Substitutions in a minibinder against protein NinG

The starting design is a helical minibinder of 63 residues that sits against protein NinG mainly through its second and fourth helices. The structures described here, and every gain or loss in binding, are computed rather than measured.

Target sequence: MRKKALLTRGDYIKKAQSAFNAFIRERDEGKPCPSCGTYHPPMIFGGQWDCGHFMGVGARPELRFEEKNAYRQCKACNGGSGRFAAKNATVHARYRETLIEWYGLPLVEWLEGPHEAKHYSKEDLENIAAKYRRKTRELKKQRAA

Starting binder sequence: MDKEIREIIEAFFRGDPVELWDKAEANPEVGKRVYEALKEKGYSEKELDEIRVELLDIGIILD

The predicted pose of the binder on its target:
């Protein structure tokens, strides 16, 4: 019988984040990248589509699992953040403009405003992972029907 | 490489992990074979870690 490896808190966060991100990509099937507008991003080493968080998870961990803060974004636009300040500012500005056009300024201002800190237990993170795996499978089933 | 494994890898890197979830849940050896195939093909440690995380999420732990 194989021993279950000890999971770190970081492993629990990664599991929940991966499931959440998969849901966002499935939810946004058919929509273009909010930063560059492409419907058909190239497959590059490391993938084609990412889940891009509007308010970055590092700066805003309380928005990590906020569905209104995440949208399917092409790998190139998502990968450009953090490396070149001018390019990153342009990508984020276009993202912001797109969200205003799609959902309105009040949503964007709410995301940019203050939020209560959030803390997730290991059980919370497991529940989040299960929730988003289930939601992803449900969406795929509906689309296949 | 096995056709099934290749198809799982291709979908995963398009951004769709559901076939990986389903196949590895049904047969953990499939998940391990996906991981080993990426390792043999020289994928980065970051990409290997992405697969490791997906397998952890369904209870599969790589050696």
């Amino acid at each position: 019988m194989r021993k279950k490896a000890l999971l770190t808190r970081g492993d629990y966060i990664k599991k929940a984040q991966s499931a959440f991100n998969a849901f966002i990509r499935e939810r946004d099937e058919g929509k273009p990248c909010p930063s560059c507008g492409t419907y058909h991003p190239p497959m590059i080493f490391g993938g084609q589509w990412d889940c891009g968080h509007f308010m970055g998870v590092g700066a805003r961990p309380e928005l990590r699992f906020e569905e209104k803060n995440a949208y399917r974004q092409c790998k190139a636009c998502n990968g450009g953040s953090g490396r070149f300040a001018a390019k990153n500012a342009t990508v984020h500005a276009r993202y912001r403009e797109t969200l205003i056009e799609w959902y309105g300024l009040p949503l964007v201002e709410w995301l940019e405003g203050p939020h209560e800190a959030k803390h997730y237990s290991k059980e919370d993170l497991e529940n989040i992972a299960a929730k988003y795996r289930r939601k992803t499978r449900e969406l795929k089933k509906q689309r296949a029907a | 490489m096995d056709k099934e494994i290749r198809e799982i890898i291709e979908a995963f890197f398009r951004g769709d992990p559901v076939e990986l979830w389903d196949k590895a849940e049904a047969n953990p050896e499939v998940g391990k074979r996906v991981y080993e195939a990426l390792k043999e093909k020289g994928y980065s440690e970051k990409e290997l870690d992405e697969i490791r995380v997906e397998l952890l999420d369904i209870g599969i732990i790589l050696d």

The target offers a largely helical surface rich in lysine and arginine. On the binder's helix 2, W21 lies against the target's A22, R133, T136 and R137, while P17 rests on A22 and V18 on K140. The binder's D22 and E25 both form salt bridges with the target's R137. Just before this helix, the binder's D16 pairs with K140, and the backbone of G15 hydrogen bonds to R25.

From helix 4, the binder's D49, R52 and D57 pair with the target's K14, D11 and R133, respectively. V53 and L56 lie against the target helix that carries K14 and K15, and E54 hydrogen bonds to its S18. The binder's F13 and E47 meet a target loop around G46.

Each round makes one substitution in the binder and compares it with the baseline, the best design up to that point.

Round 1. If the binder undergoes I61V, its complex with the target is predicted to form about as readily. I61 sits in the loop at the binder's C-terminal end and has no steady contact with the target. Valine, one carbon smaller, only grazes the target's K3. Elsewhere, the backbone hydrogen bond between the binder's F13 and the target's Q48 disappears, at no evident net cost. The two branched, nonpolar side chains seem interchangeable here, and the starting design remains the baseline.

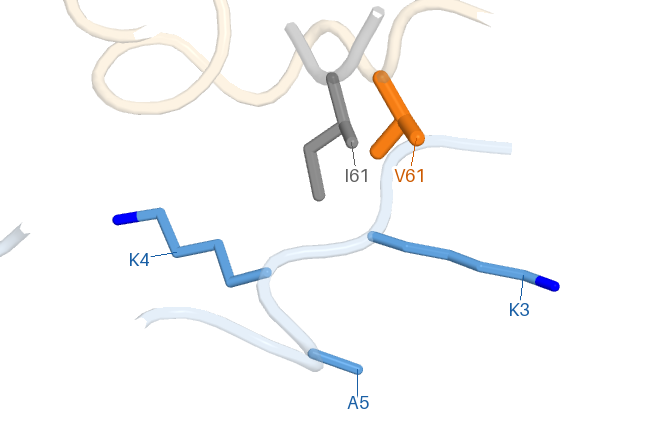
I61V near the target's K3, K4 and A5, with the old side chain in gray, the new one in orange and target residues in blue. The close-ups each come from a single predicted structure, whose polar contacts are dashed; the text goes by what most predictions agree on, which may be fewer bonds.

Round 2. Were the binder to take on V53F, the predicted result would be a loss of binding. V53, on helix 4, lies against the target's K14, whose long hydrocarbon stem makes a reasonable partner for a small nonpolar group. With phenylalanine, the binder has no reliable placement on the target, so new contacts cannot be read. The ring may simply be too large for the space between the helices. Valine stays.

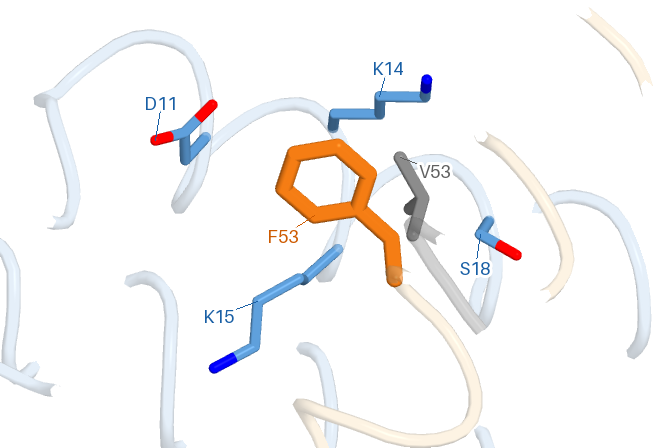
V53F with the target's D11, K14, K15 and S18.

Round 3. With L56K, the binder may well bind the target less avidly, according to the prediction. L56, a turn further along helix 4, nestles against the target's L7, D11 and K15. Lysine could in principle pair with D11, but no convincing arrangement of the complex emerges. It probably fills leucine's place poorly, and it would bring a positive charge close to K15. The substitution is dropped.

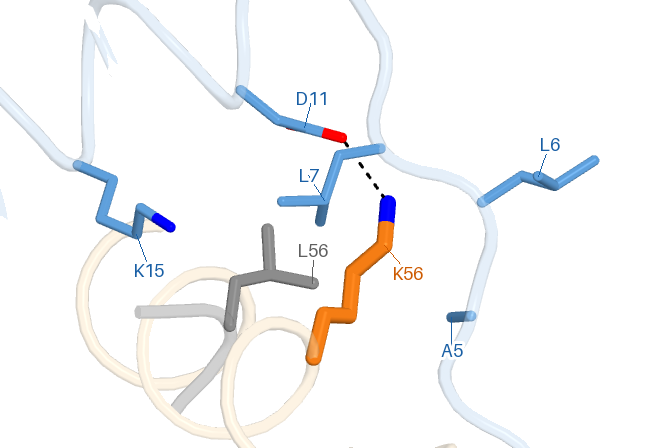
L56K with the target's A5, L6, L7, D11 and K15.

Round 4. Relative to the baseline, E25A is predicted to bind far worse. E25 reaches from helix 2 to form a salt bridge with the target's R137. Alanine suits a helix but has neither the charge nor the reach for that interaction, and the binder's position becomes uncertain. The size of the loss suggests that the neighboring D22 cannot make up for it, although it pairs with the same arginine. E25 is retained.

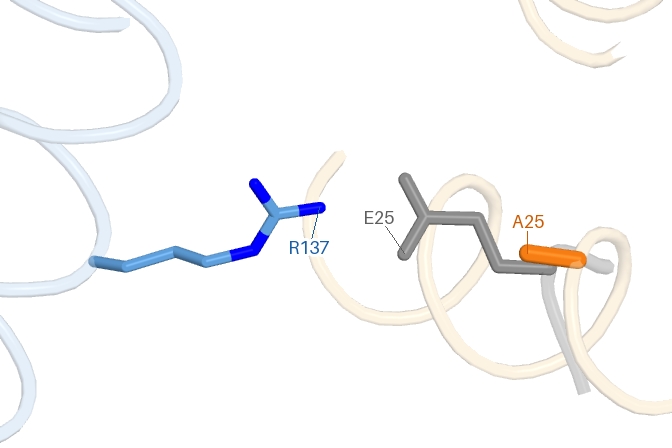
E25A beside the target's R137.

Round 5. What happens to predicted binding with L56F is that it goes down. Phenylalanine preserves the nonpolar character of the leucine that lies on the target's L7, D11 and K15, yet it yields no dependable model of the complex. Taken with the lysine result, this suggests that shape matters as well as hydrophobicity, since a flat, rigid ring cannot settle as a branched side chain does. The baseline keeps L56.

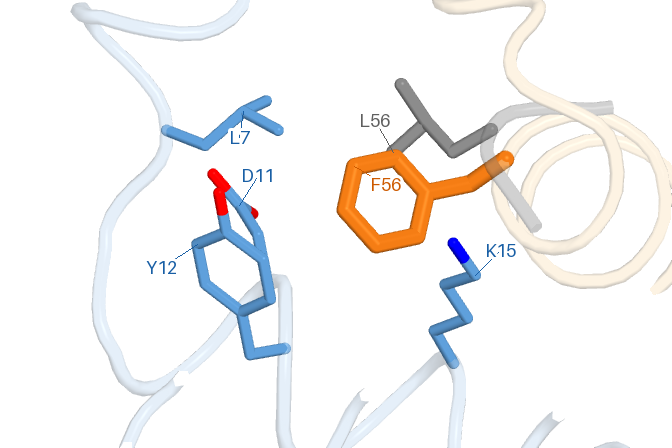
L56F with the target's L7, D11, Y12 and K15.

Round 6. Once V18D is introduced, the binder is expected to become a much weaker binder. V18, near the start of helix 2, leans on the target's K140. An aspartate next to a lysine looks attractive on paper, but the variant finds no settled position. K140 already has an acidic partner in the binder's D16, so the likelier need here is nonpolar cover for the lysine's stem. Aspartate would remove that cover and add a negative charge near D16 and D22. V18 stays.

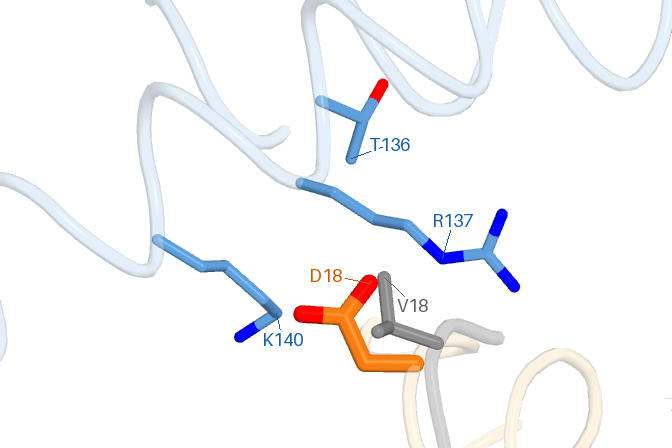
V18D, with the variant laid onto the earlier design's pose, near the target's T136, R137 and K140.

Round 7. If the binder undergoes D22V, the modelled complex forms far less readily. D22 is the other helix 2 acid paired with the target's R137. Valine can neither balance the arginine's charge nor accept its hydrogen bonds, and the binder cannot be placed with any assurance. Removing either acid is now seen to be costly, which implies that the two work together around R137. The baseline is unchanged.

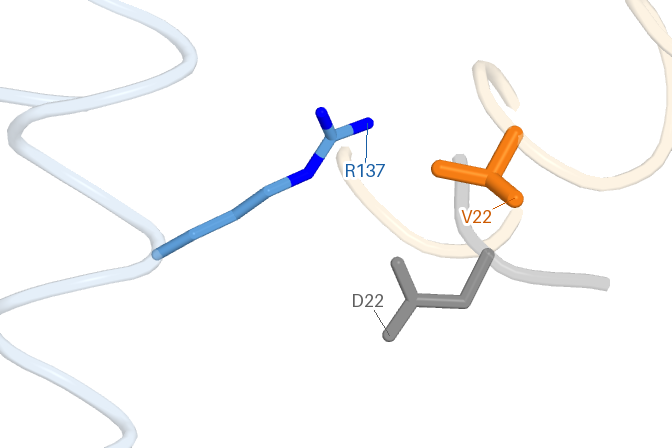
D22V beside the target's R137.

Round 8. Were the binder to take on D22E, the computed result would be a loss of binding, though a smaller one than with valine. Glutamate keeps the charge that D22 presents to the target's R137 but carries it one methylene further out, and again there is no trustworthy pose. A reasonable reading is that charge counts for part of this residue's value, and the placement of the carboxylate for the rest. Aspartate is kept.

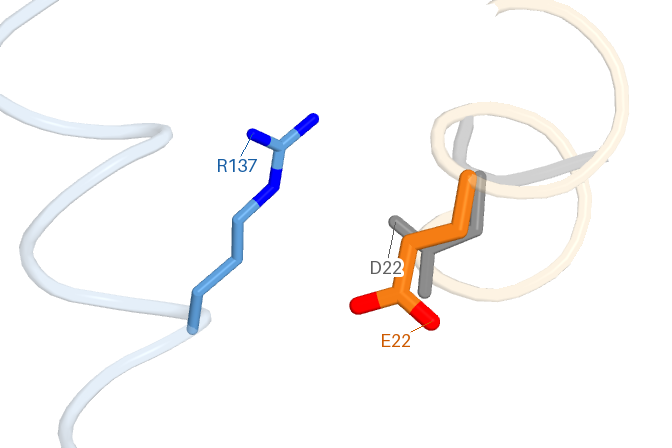
D22E beside the target's R137.

Round 9. With I61P, the binder is predicted to bind the target less avidly. The isoleucine has no lasting target contact to lose, and the proline variant gives no clear docking arrangement, so contacts do not explain the result. Proline restricts the backbone and removes an amide hydrogen, which might disturb the terminal loop in a way valine does not. I61 remains.

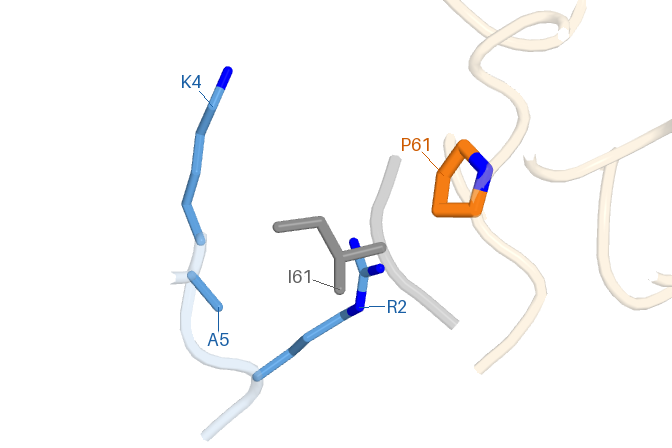
I61P near the target's R2, K4 and A5.

Round 10. Relative to the baseline, E54H probably binds better, as modelled. On helix 4, E54 hydrogen bonds to the target's S18, whereas histidine packs against that serine. Its ring offers a broader surface while remaining polar, which may suit a small hydroxyl-bearing partner better than a flexible carboxylate does. The binder's E47 loses its packing against the target's F45, but the balance is still favorable. The E54H design becomes the baseline.

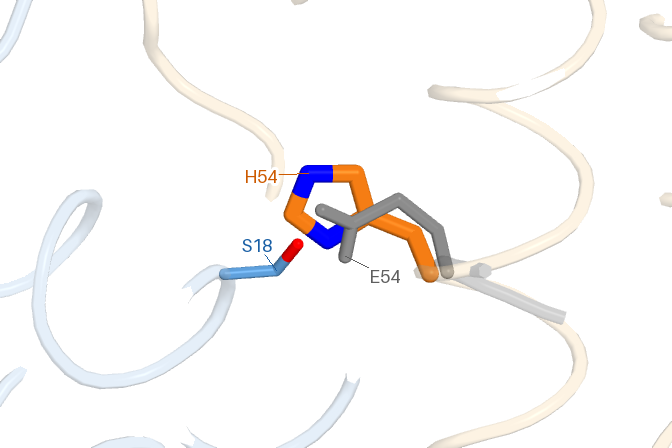
E54H beside the target's S18.

Round 11. With W21Q, what happens to predicted binding is that it falls sharply. W21 spreads its indole ring across the target's A22, R133, T136 and R137, bridging helices that are far apart in the target's sequence. Such a ring is well suited to lying against arginine side chains. Glutamine is smaller and more polar, and leaves the binder without a well-defined position. Tryptophan appears to be a central anchor and is retained.

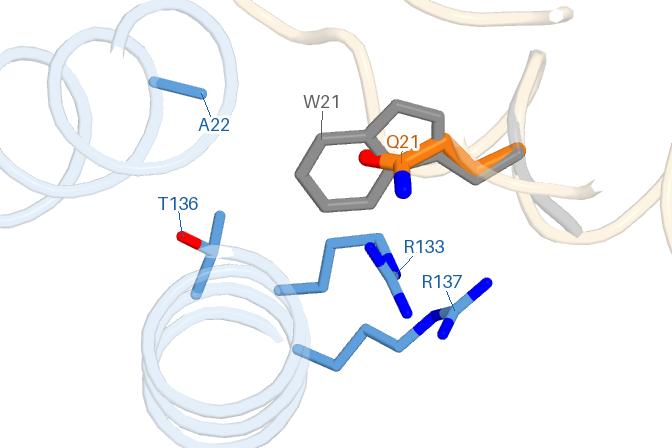
W21Q, with the variant laid onto the earlier design's pose, among the target's A22, R133, T136 and R137.

Round 12. Once D16A is introduced, the binder becomes much weaker in the prediction. D16, in the loop before helix 2, both touches the target's K140 and forms a salt bridge with it, though it also lies near the like-charged E26 of the target. Alanine would relieve that repulsion, yet no credible complex results. The salt bridge presumably outweighs the awkward neighbor, and an aspartate here may also help to cap the helix. D16 stays.

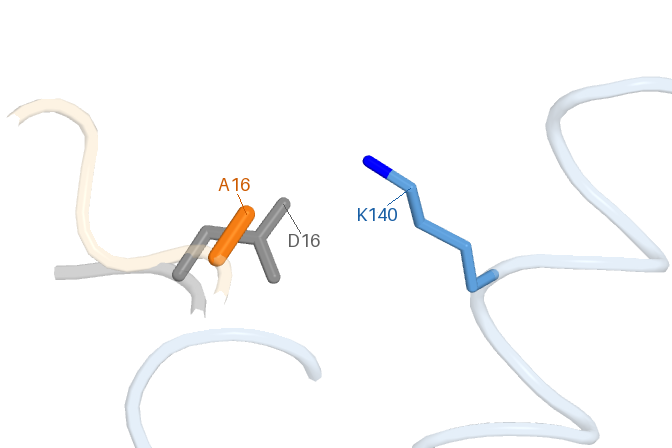
D16A beside the target's K140.

Round 13. If the binder undergoes D57K, its complex with the target is expected to form much less readily. D57, on helix 4, lies against the target's K15 and R133, holding the latter with both a salt bridge and a backbone hydrogen bond. The lysine variant cannot be positioned reliably. Reversing the charge between these basic residues most likely turns attraction into repulsion, and the substitution is set aside.

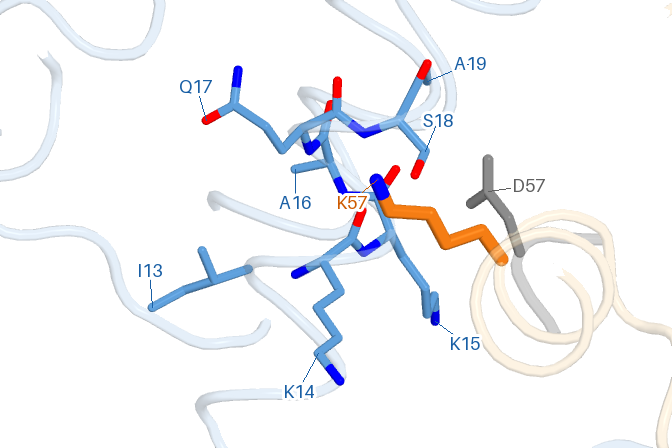
D57K, with the variant laid onto the earlier design's pose, along the target's I13 to A19, including K15.

Round 14. Were the binder to take on E25D, the predicted result would be weaker binding. Aspartate still forms the salt bridge that glutamate makes with the target's R137, so the contacts alone do not account for the loss. The shorter side chain may reach the arginine with poorer geometry, and it is less comfortable in a helix. The penalty is milder than for alanine, consistent with the charge doing useful work. Glutamate is kept.

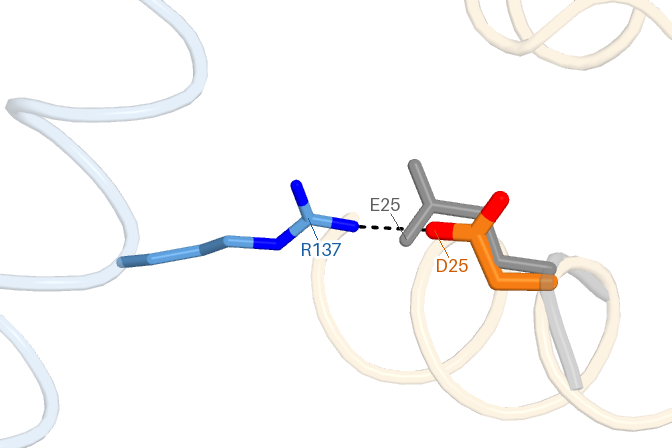
E25D beside the target's R137.

Round 15. With L56Y, the modelled binder binds the target far less avidly. In the current baseline, L56 rests on the target's L7 and K15. Tyrosine brings a bulky ring and a hydroxyl group to that spot, and the pose is left unresolved. With lysine and phenylalanine also disfavored, the simplest inference is that this patch suits a compact aliphatic side chain. Leucine stays.

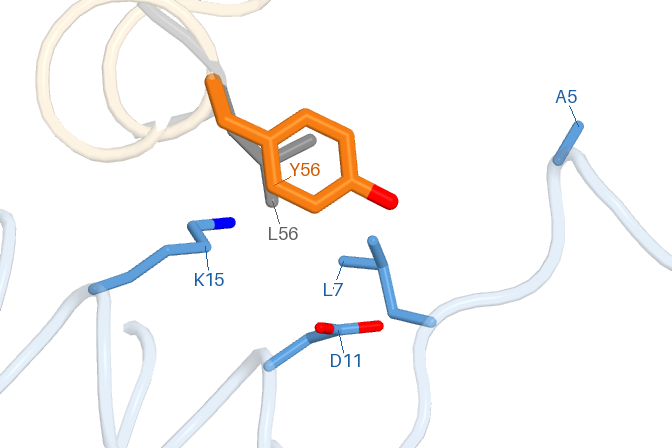
L56Y with the target's A5, L7, D11 and K15.

Round 16. Relative to the baseline, E47K is predicted to bind better. E47, early in helix 4, lies against the target's G46 and hydrogen bonds to its backbone. Lysine keeps both interactions, although it comes near the target's like-charged K75. An exposed backbone carbonyl is a natural partner for a lysine amine, which may explain part of the gain. Elsewhere, the binder's R52 regains the salt bridge with the target's D11 seen in the starting design, so the benefit may be partly indirect. E47K joins E54H in the baseline.

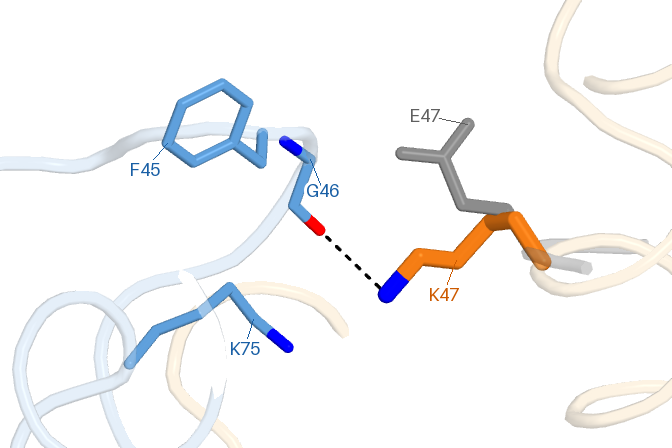
E47K with the target's F45, G46 and K75.

Round 17. What happens to computed binding with I61E is that it drops steeply. In this baseline, I61 packs against the target's K3, whereas glutamate only brushes it and forms no salt bridge. The binder's H54 also loses a hydrogen bond that it now makes to the target's S18, and L56 loses contact with the target's D11. A charge in the terminal loop may therefore unsettle the seating of helix 4. Isoleucine is retained.

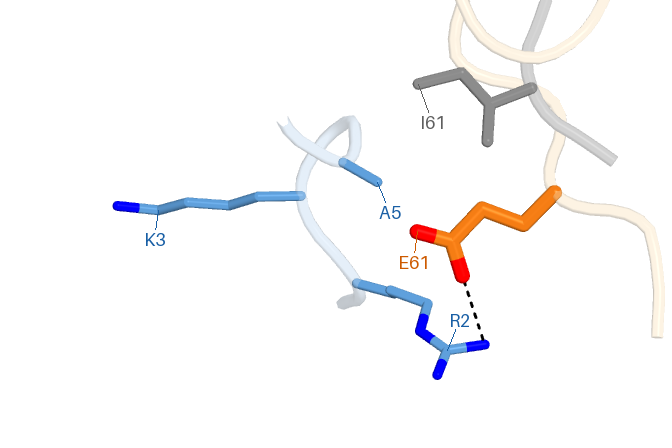
I61E, with the old binder laid onto the new pose, near the target's R2, K3 and A5.

The best design overall is the one from round 16, carrying E54H and E47K. It is predicted to bind far better than the starting design, and its interface is modelled with confidence.

Final binder sequence: MDKEIREIIEAFFRGDPVELWDKAEANPEVGKRVYEALKEKGYSEKKLDEIRVHLLDIGIILD

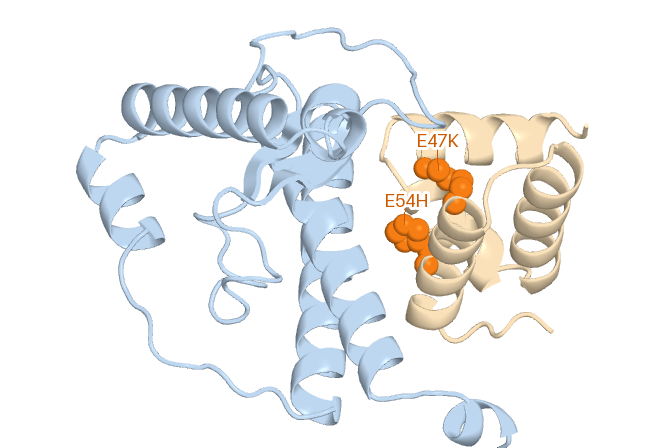
The whole final complex, with the target in pale blue, the binder in pale orange and the side chains changed by E47K and E54H as orange spheres.

For this target, the predictions favor a binder that sets well-placed acids around close-fitting nonpolar side chains. On helix 2, that means tryptophan at 21 across the target's A22, R133, T136 and R137, with aspartate at 22 and glutamate at 25 to hold R137. Length matters for both acids, as neither is predicted to do as well in the other form. The target's K140 is best served by aspartate at binder position 16 and valine at 18.

On helix 4, the predictions favor aspartate at 57 against the target's K15 and R133, and compact aliphatic residues at 53 and 56. Histidine at 54 offers S18 both packing and a hydrogen bond, and lysine at 47 suits the backbone of the target's G46. Position 61 prefers a branched nonpolar residue, with valine about as good as isoleucine in the starting design. The binder's F13, G15, P17, D49 and R52 also contribute contacts but were never varied.

The changes to avoid are removing or reversing the acids at 16, 22, 25 and 57, giving up the ring at 21, placing aromatics at 53 or 56, and putting proline at 61. Nearby opposite charge is also a poor guide on its own: acids at 18 and 61 and lysine at 56 all displace nonpolar side chains, and all are predicted to weaken binding.